The target was the hydrogenase maturation factor HypB, a GTPase that helps deliver nickel to hydrogenases. The site combined an exposed, largely nonpolar helix with a group of neighboring loops, and the binder was a helical miniprotein of 74 residues. All structures and binding outcomes described here were computed, and none was measured in an experiment.

Target sequence: MCKDCGCSLPRHSAIQQEHDHHTGHSHDHSHIHQQLHTNPQLNDKKTLSVIHKILDKNDVEAAHNRAHFEAHHITAFNLMSSPGSGKTTLLEHLKEYTKLNYAVIEGDLETSRDADRLIAKGIKAHQIQTGSACHLDAFMVHGALHHLPLEGVDICFVENVGNLVCPASYDVGTHKNIVLLSVPEGDDKIEKYPVMFRRADLVLITKCDLLPYFDFSVDEAKTQLKKLNPNTQILEVSIKDGDSMHAVAAWLNSNLRPASGEPQ

Starting binder sequence: QQSLEELLEQMDISILVDALEIFEKNGISDEKSVRSFVLYLKEKFPTSKDYFNYMMEYGDTHFELLFNEWKRQQ

Folding the sequences together gives this model.
Amino acid sequence: MCKDCGCSLPRHSAIQQEHDHHTGHSHDHSHIHQQLHTNPQLNDKKTLSVIHKILDKNDVEAAHNRAHFEAHHITAFNLMSSPGSGKTTLLEHLKEYTKLNYAVIEGDLETSRDADRLIAKGIKAHQIQTGSACHLDAFMVHGALHHLPLEGVDICFVENVGNLVCPASYDVGTHKNIVLLSVPEGDDKIEKYPVMFRRADLVLITKCDLLPYFDFSVDEAKTQLKKLNPNTQILEVSIKDGDSMHAVAAWLNSNLRPASGEPQ
Amino acid sequence: QQSLEELLEQMDISILVDALEIFEKNGISDEKSVRSFVLYLKEKFPTSKDYFNYMMEYGDTHFELLFNEWKRQQ
Repeated sequence: MCKDCGCSLPRHSAIQQEHDHHTGHSHDHSHIHQQLHTNPQLNDKKTLSVIHKILDKNDVEAAHNRAHFEAHHITAFNLMSSPGSGKTTLLEHLKEYTKLNYAVIEGDLETSRDADRLIAKGIKAHQIQTGSACHLDAFMVHGALHHLPLEGVDICFVENVGNLVCPASYDVGTHKNIVLLSVPEGDDKIEKYPVMFRRADLVLITKCDLLPYFDFSVDEAKTQLKKLNPNTQILEVSIKDGDSMHAVAAWLNSNLRPASGEPQ
Repeated sequence: QQSLEELLEQMDISILVDALEIFEKNGISDEKSVRSFVLYLKEKFPTSKDYFNYMMEYGDTHFELLFNEWKRQQ
């Protein structure tokens, strides 16, 4: 499997690397117990390593999901937004602008309405039952992969639960992050939720046909987004503007993992 | 009493990530403090939905306010 596409991994995958350097030094069980008894600082360092080990389980599962996508030659995108930003509507309309076959893993707090909308449009979709969870984790995505027919699929979107906080914290095994910011939400959301926007490979400013009716500055939004992440790409989008939808499709096509990354 | 590992395994991963960042930023690694703050968060936010509804209203900066409130109670 090749991971050369330069995926913007969630920050928590990088946290595992940093903390492994700090906490993985003891290899002798009898020595560890004696050292902890006589040196409280070593015991304290081990306390945080418990948290790292718990987080590592998600990261291991995320790596398995990523390998699964790569084995099927699928590029996976984590799609994040607040409620009402138009994630599902974007995915419904995208079908008209690309020849790429895509499937969708839907996160929802309590209902399967979003997956039903996509299926009604002939788009492969599977709804994750999240119960009261406000986010997807790698285990939920792993479960969904067993129910989704992936033959002939070029792209998988993981449509995360609609909030600007929870989904930023998890590696679910995708390759790149896409964040939607709708004009009615306001450009002040960038300042309020910098963790989410700092991790975005692409930001879609959606519902741009509404710009005349809202106090939203595209220039200010772009300035703030570039301060958080200079490498973020930004597209102004409206489902009523075919050129904007073609630009989204073009970005997706340009960000596919190389089809020839795996030798025959 | 519940072991720290058992308590942490019951916590939402998003809360653990934020808590780990705060512990590292403030140099907190002792078991009593870690347990105390985790129990404070669990009592304040019984479900992950409660936590993230609160976070959605106040944004990313409120987690440091929660930490400072806990710290004042110590």

In the starting model, the binder's first three helices lay against the target helix, along target residues D44 to L55. Binder helix 2 also reached target Y170, while helix 4 and the loop after it met the target loops around C134, V165 and K192 to V195. Each step introduced several mutations into the reference, meaning the best design up to that point, and was compared with it. Residues below belong to the binder unless marked as the target's.

## Step 1: E21W, E24Y and F52A

The short version for E21W, E24Y and F52A was a prediction of much worse binding. No reliable pose emerged, so only the earlier contacts could be interpreted. E24 in helix 2 had hydrogen-bonded to target H52, and F52 in helix 4 had packed against target C134 and C166, whereas E21 had no stable partner. Losing a carboxylate and an aromatic ring at separate patches may have been costly, but the effects could not be separated. The starting design remained the reference.

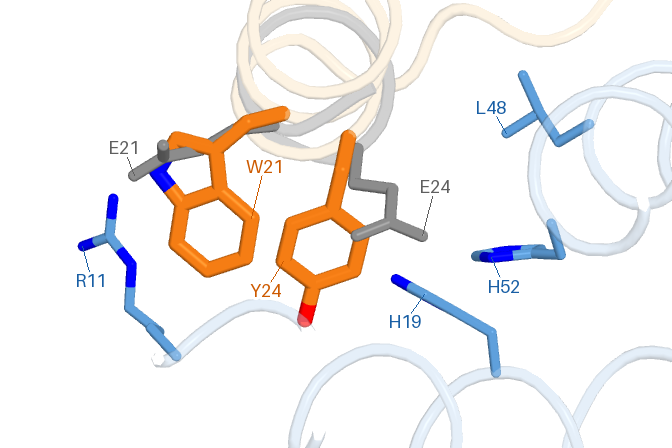
E24Y and E21W laid onto the earlier pose near target R11, H19, L48 and H52, with old side chains gray, new ones orange and target residues blue. Each close-up shows one of several predicted models, with close polar atoms joined by dashes; only those that persist from model to model count as bonds in the text.

## Step 2: L20K, F23L and N68D

According to the prediction, L20K, F23L and N68D made the binder worse at holding the target. The variant could not be placed with confidence. In helix 2, L20 had rested on target L48, I51 and H52, and F23 on target L48 and I51. A charged lysine and a smaller leucine probably covered this greasy surface less well. N68, in helix 5, had made no lasting contact. The mutations were discarded.

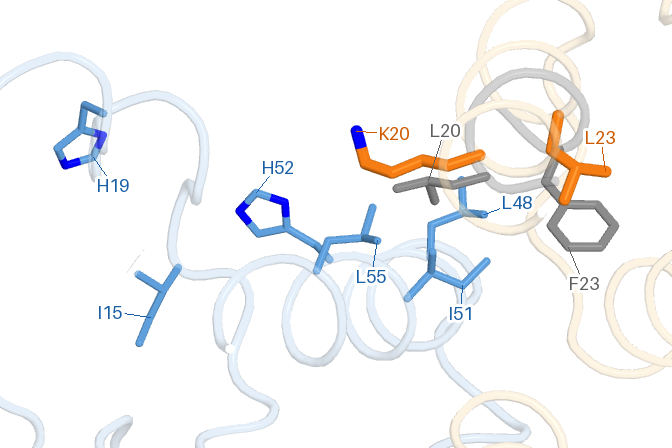
L20K and F23L beside target L48, I51, H52 and L55.

## Step 3: E9D and D60N

The pair E9D and D60N left predicted binding about where it was. In helix 1, the shorter D9 still lay against target I54. D60, in the loop after helix 4, had made hydrogen bonds to the backbone of target K192 and V195 and packed along target Y193 to V195. In a shifted pose, neutral N60 kept only the packing on target V195. The contacts did not explain why this loss cost so little, and the reference was unchanged.

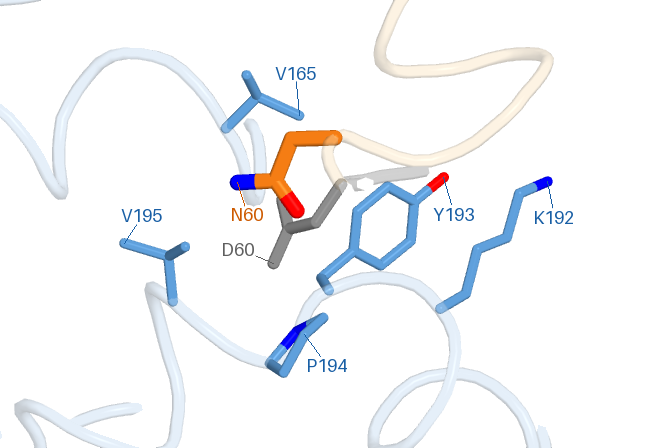
D60N beside target K192, Y193, P194 and V195.

## Step 4: L8K, I28N, S29F and E31K

With L8K, I28N, S29F and E31K, predicted binding went down sharply. No dependable pose was obtained. L8 in helix 1 had covered target V50 and I51, a nonpolar patch ill-suited to a charge. The small loop residue S29 had fitted against target D44 and L48, where phenylalanine may have lacked room. I28 had only grazed target L48, and E31 in helix 3 had grazed target D44 and T47. Any of the four could have contributed, and none was kept.

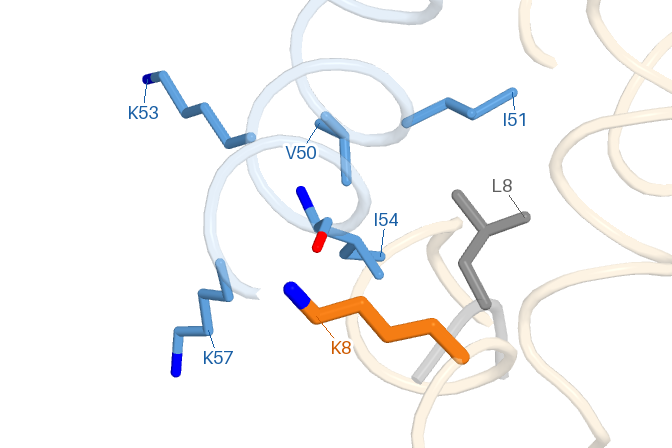
L8K laid onto the earlier pose near target V50, I51, K53 and I54.

## Step 5: D12E, D18Q, K32E and L65K

For D12E, D18Q, K32E and L65K, the predicted affinity was improved. D12, in the loop before helix 2, had scarcely reached target H135 and Y170. E12 hydrogen-bonded to both, suggesting that the extra methylene brought its carboxylate within range. Elsewhere, E5 gained a salt bridge to target K53. Positions 18, 32 and 65 had no stable target contact before or after. D12E thus offered the most direct explanation, although it was not tested alone. All four mutations entered the new reference.

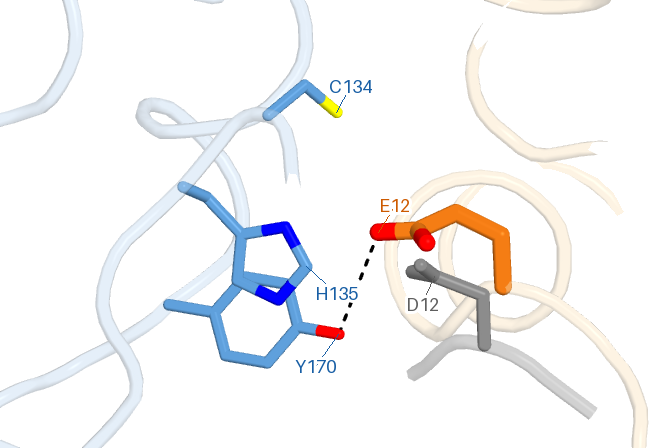
D12E beside target C134, H135 and Y170.

## Step 6: I13F, F23I and T61Y

The variant carrying I13F, F23I and T61Y behaved in the model as a severely compromised binder. Its pose was uncertain. I13 in helix 2 had packed on target L55 and Y170, with a backbone hydrogen bond to the latter. F23 had covered target L48 and I51, and T61 in helix 5 had met target P194. The new rings at 13 and 61 may have crowded these contacts, while isoleucine at 23 offered less surface than phenylalanine. The step 5 design remained the reference.

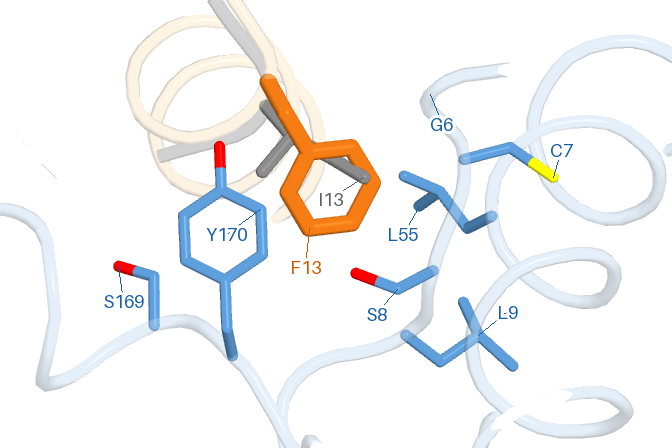
I13F beside target S8, L9, L55, S169 and Y170.

## Step 7: I13K, S29L and E57D

In short, I13K, S29L and E57D were expected to bind much worse. K13 kept the backbone hydrogen bond and packing with target Y170 but lost target L55. L29 still met target D44 and L48, and D57 in helix 4 preserved the backbone hydrogen bond to target K192. The loss of branched, nonpolar packing at position 13 was the most visible candidate, although the contacts changed little for so large a decline. The variant was dropped.

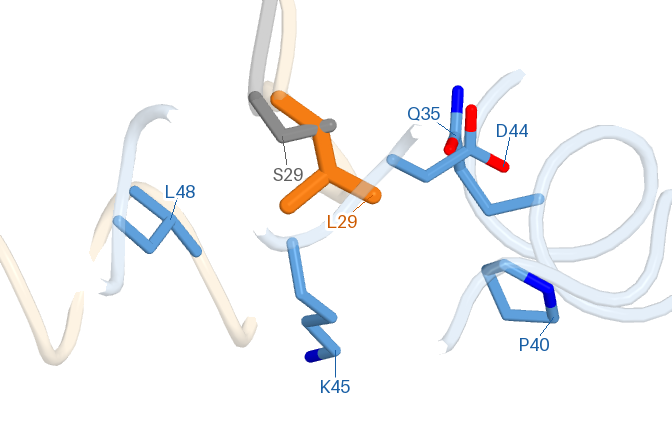
S29L, with the old binder laid onto the new pose, near target P40, D44, K45 and L48.

## Step 8: L4P and E31K

By the prediction, L4P and E31K left the binder far less able to hold the target. The model did not settle on a trustworthy pose. Both original residues had been peripheral, with L4 brushing target T47 and E31 brushing target D44 and T47. Proline lacks a backbone amide hydrogen and may have disturbed helix 1. The charge reversal E31K had also featured in the decline at step 4, so it was equally suspect. Neither was retained.

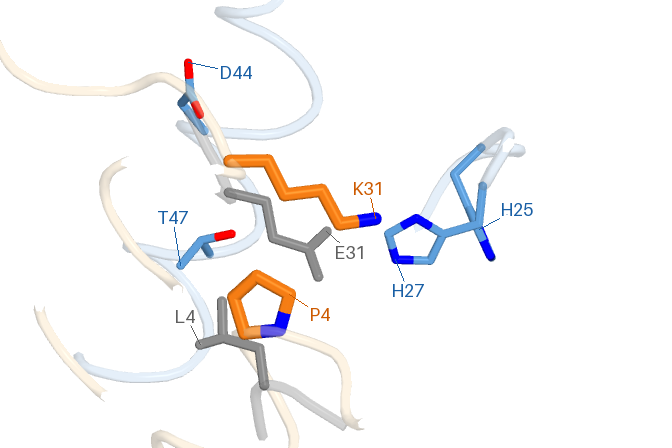
E31K and L4P near target H25, H27, D44 and T47.

## Step 9: F52Y and M56E

Together, F52Y and M56E did not appreciably move predicted binding. In the reference, F52 packed on target N163, and Y52 extended this to target C134 and C166. Further along helix 4, E56 lost methionine's packing on target Y193 but kept the hydrogen bonds to target K192 and Y193, which came from the binder backbone. A gain and a loss may have cancelled, or both may have been minor. The reference stayed the same.

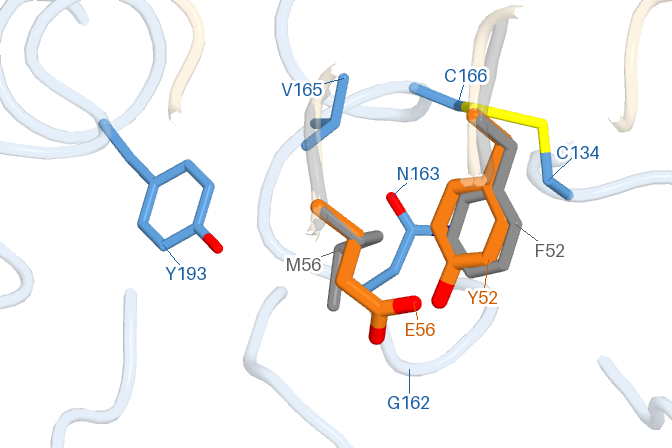
M56E and F52Y, with the old binder laid onto the new pose, near target C134, N163, C166 and Y193.

## Step 10: Q2M, E9G and F52Y

With Q2M, E9G and F52Y, predicted binding went up. Y52 kept the packing on target N163 and added a hydrogen bond to the backbone of target G162, a bond that the phenylalanine side chain cannot make. G9 hardly touched target I54, and position 2 remained without a stable partner.

Other contacts changed as well. L4 now packed on target T47, I13 on target N58 and S14 on target Y170, while the E5 salt bridge and the T61 contact with target P194 disappeared. Since F52Y had brought no net gain alongside M56E, the improvement could not be assigned to it alone. This variant became the reference.

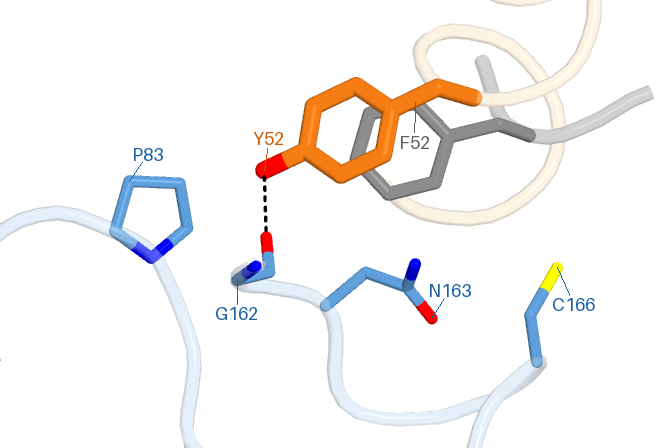
F52Y beside target P83, G162, N163 and C166.

## Step 11: Q10E and Q73E

The affinity predicted for Q10E and Q73E was improved. Neither position 10 in helix 1 nor position 73 in helix 5 touched the target consistently, before or after, so the contacts gave no explanation. The added negative charge may have influenced helix stability or longer-range electrostatics. Both mutations were carried forward.

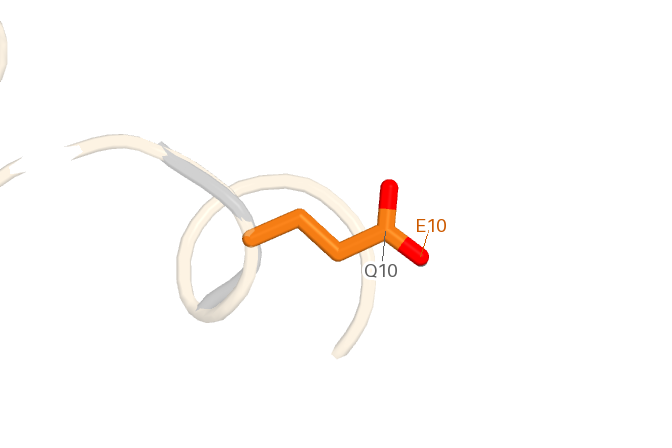
Q10E, with the old binder laid onto the new pose and no target residue close enough to be drawn.

## Step 12: A19L, M55A and Y58N

The variant with A19L, M55A and Y58N was modelled as an improved binder. In helix 4, M55 had packed on target C134, H135 and V165, whereas A55 only skimmed target Y193. The pose shifted, Y52 took over the contacts with target C134 and H135, and V17 gained target A168. Removing the methionine may therefore have let the binder settle differently against the loops.

L19 in helix 2 made a faint new contact with target I51, and position 58 stayed marginal to target K192. The gain came despite L20 losing target L48, F23 losing target I51 and Y52 losing its hydrogen bond to target G162. All three mutations passed into the reference.

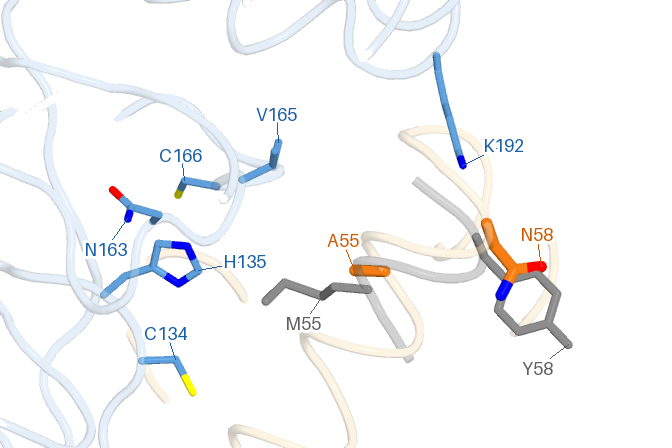
M55A and Y58N near target C134, H135, V165 and K192.

## Step 13: Q18H and A55L

The short version for Q18H and A55L was likely worse binding. By this stage, Q18 in helix 2 lay against target P167 and A168. H18 met target V165 instead, and L55 packed on target L164. In the shifted pose, E12 and S14 gained hydrogen bonds to target H135, but V17 lost target A168 and Y52 lost target H135 and P167. The new bonds apparently did not make up for the displaced packing, and the step 12 design remained the reference.

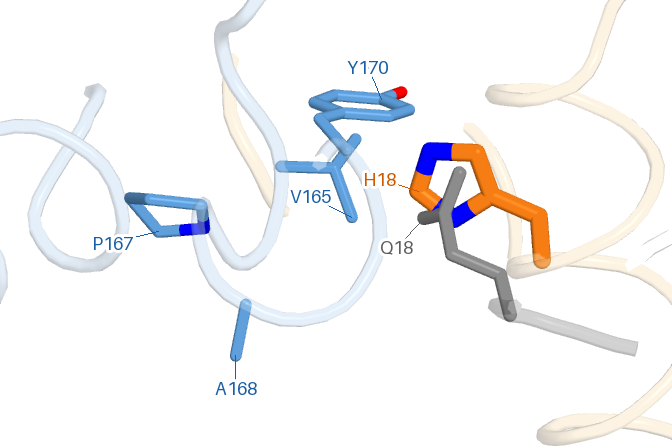
Q18H beside target V165, P167, A168 and Y170.

## Step 14: L4H, I13L and Q18S

According to the prediction, L4H, I13L and Q18S made the binder much worse at holding the target. H4 added a hydrogen bond to its packing on target T47, and L13 kept target L55, N58 and Y170 while reaching target D137. The short S18, however, lost target P167 and A168.

As the pose moved, L20 gained target L48 and A55 gained target V165. Meanwhile Y52 left target P167, and M56 lost both its packing on target P83 and its backbone hydrogen bond to target K192. A looser fit against the loops was a plausible cause. These mutations were not kept.

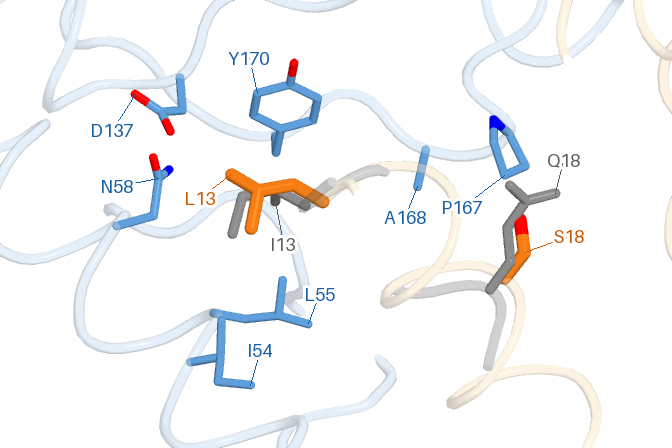
I13L and Q18S near target L55, N58, D137, P167, A168 and Y170.

## Step 15: I28Y and A55K

The combination of I28Y and A55K greatly impaired predicted binding. Y28, like the isoleucine before it, only grazed target L48, while K55 formed a hydrogen bond to target H135. The pose shifted, bringing L19, L20 and D30 onto target I51, L48 and D44, respectively. At the same time, V17 lost target A168, F23 lost target L48 and Y52 lost target H135. As in step 13, a larger residue at 55 coincided with V17 and Y52 losing partners, which suggested crowding, though neither substitution was tested alone. The reference was retained.

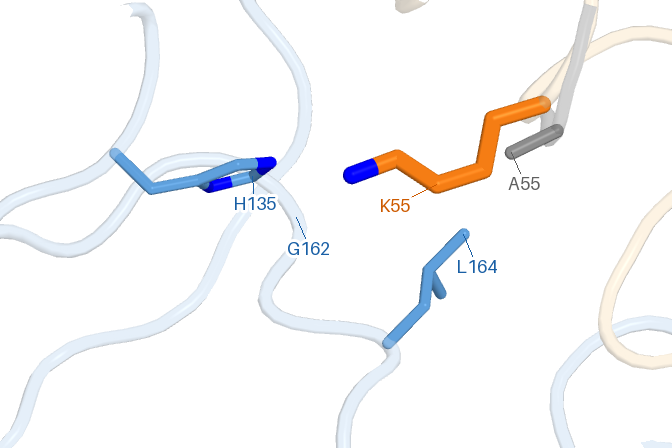
A55K beside target H135, G162 and L164.

## The final design

The best design overall came from step 12 and combined the mutations of steps 5, 10, 11 and 12. It was predicted to bind far better than the starting design, and its interface was modelled with confidence.

Final binder sequence: QMSLEELLGEMEISILVQLLEIFEKNGISDEESVRSFVLYLKEKFPTSKDYYNYAMENGDTHFEKLFNEWKREQ

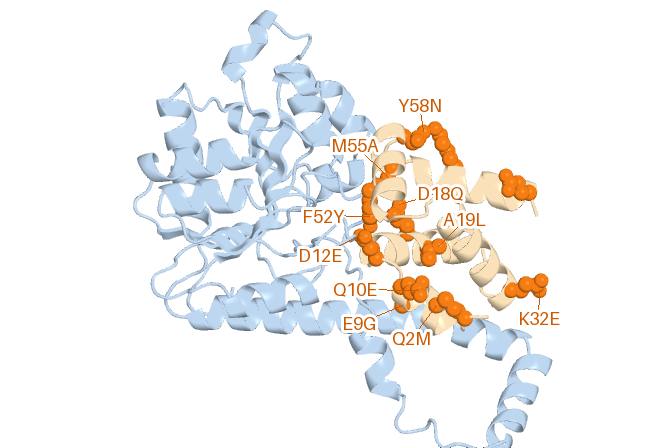
The final complex, with the target pale blue, the binder pale orange and side chains that differ from the start as orange spheres.

## What the predictions favored

Along the target helix, the predictions favored nonpolar side chains. L4, L8, I13, L16, V17, L20, F23 and V34 covered the face from target T47 to L55, with E24 hydrogen-bonding to target H52 and a small serine at 29 beside target D44. Every variant that replaced I13, F23 or S29 was predicted to bind worse.

At the target loops, the favored arrangement had E12 reaching the backbone of target C134, Q18 on target P167 and A168, and an aromatic Y52 on target C134, H135 and P167, with a small alanine nearby at 55. K49 formed a salt bridge with target E110. The backbone of M56, E57 and D60 hydrogen-bonded to target K192 and Y193, and the side chains at 56 and 60 appeared to tolerate some change.

The predictions argued against lysine at 8, 13, 20 or 31, proline in helix 1, replacing Q18, and restoring bulk at 55 once the pose had shifted. New hydrogen bonds did not rescue variants that lost packing against the target loops. Because mutations were always made in groups, these preferences remained inferences from combinations.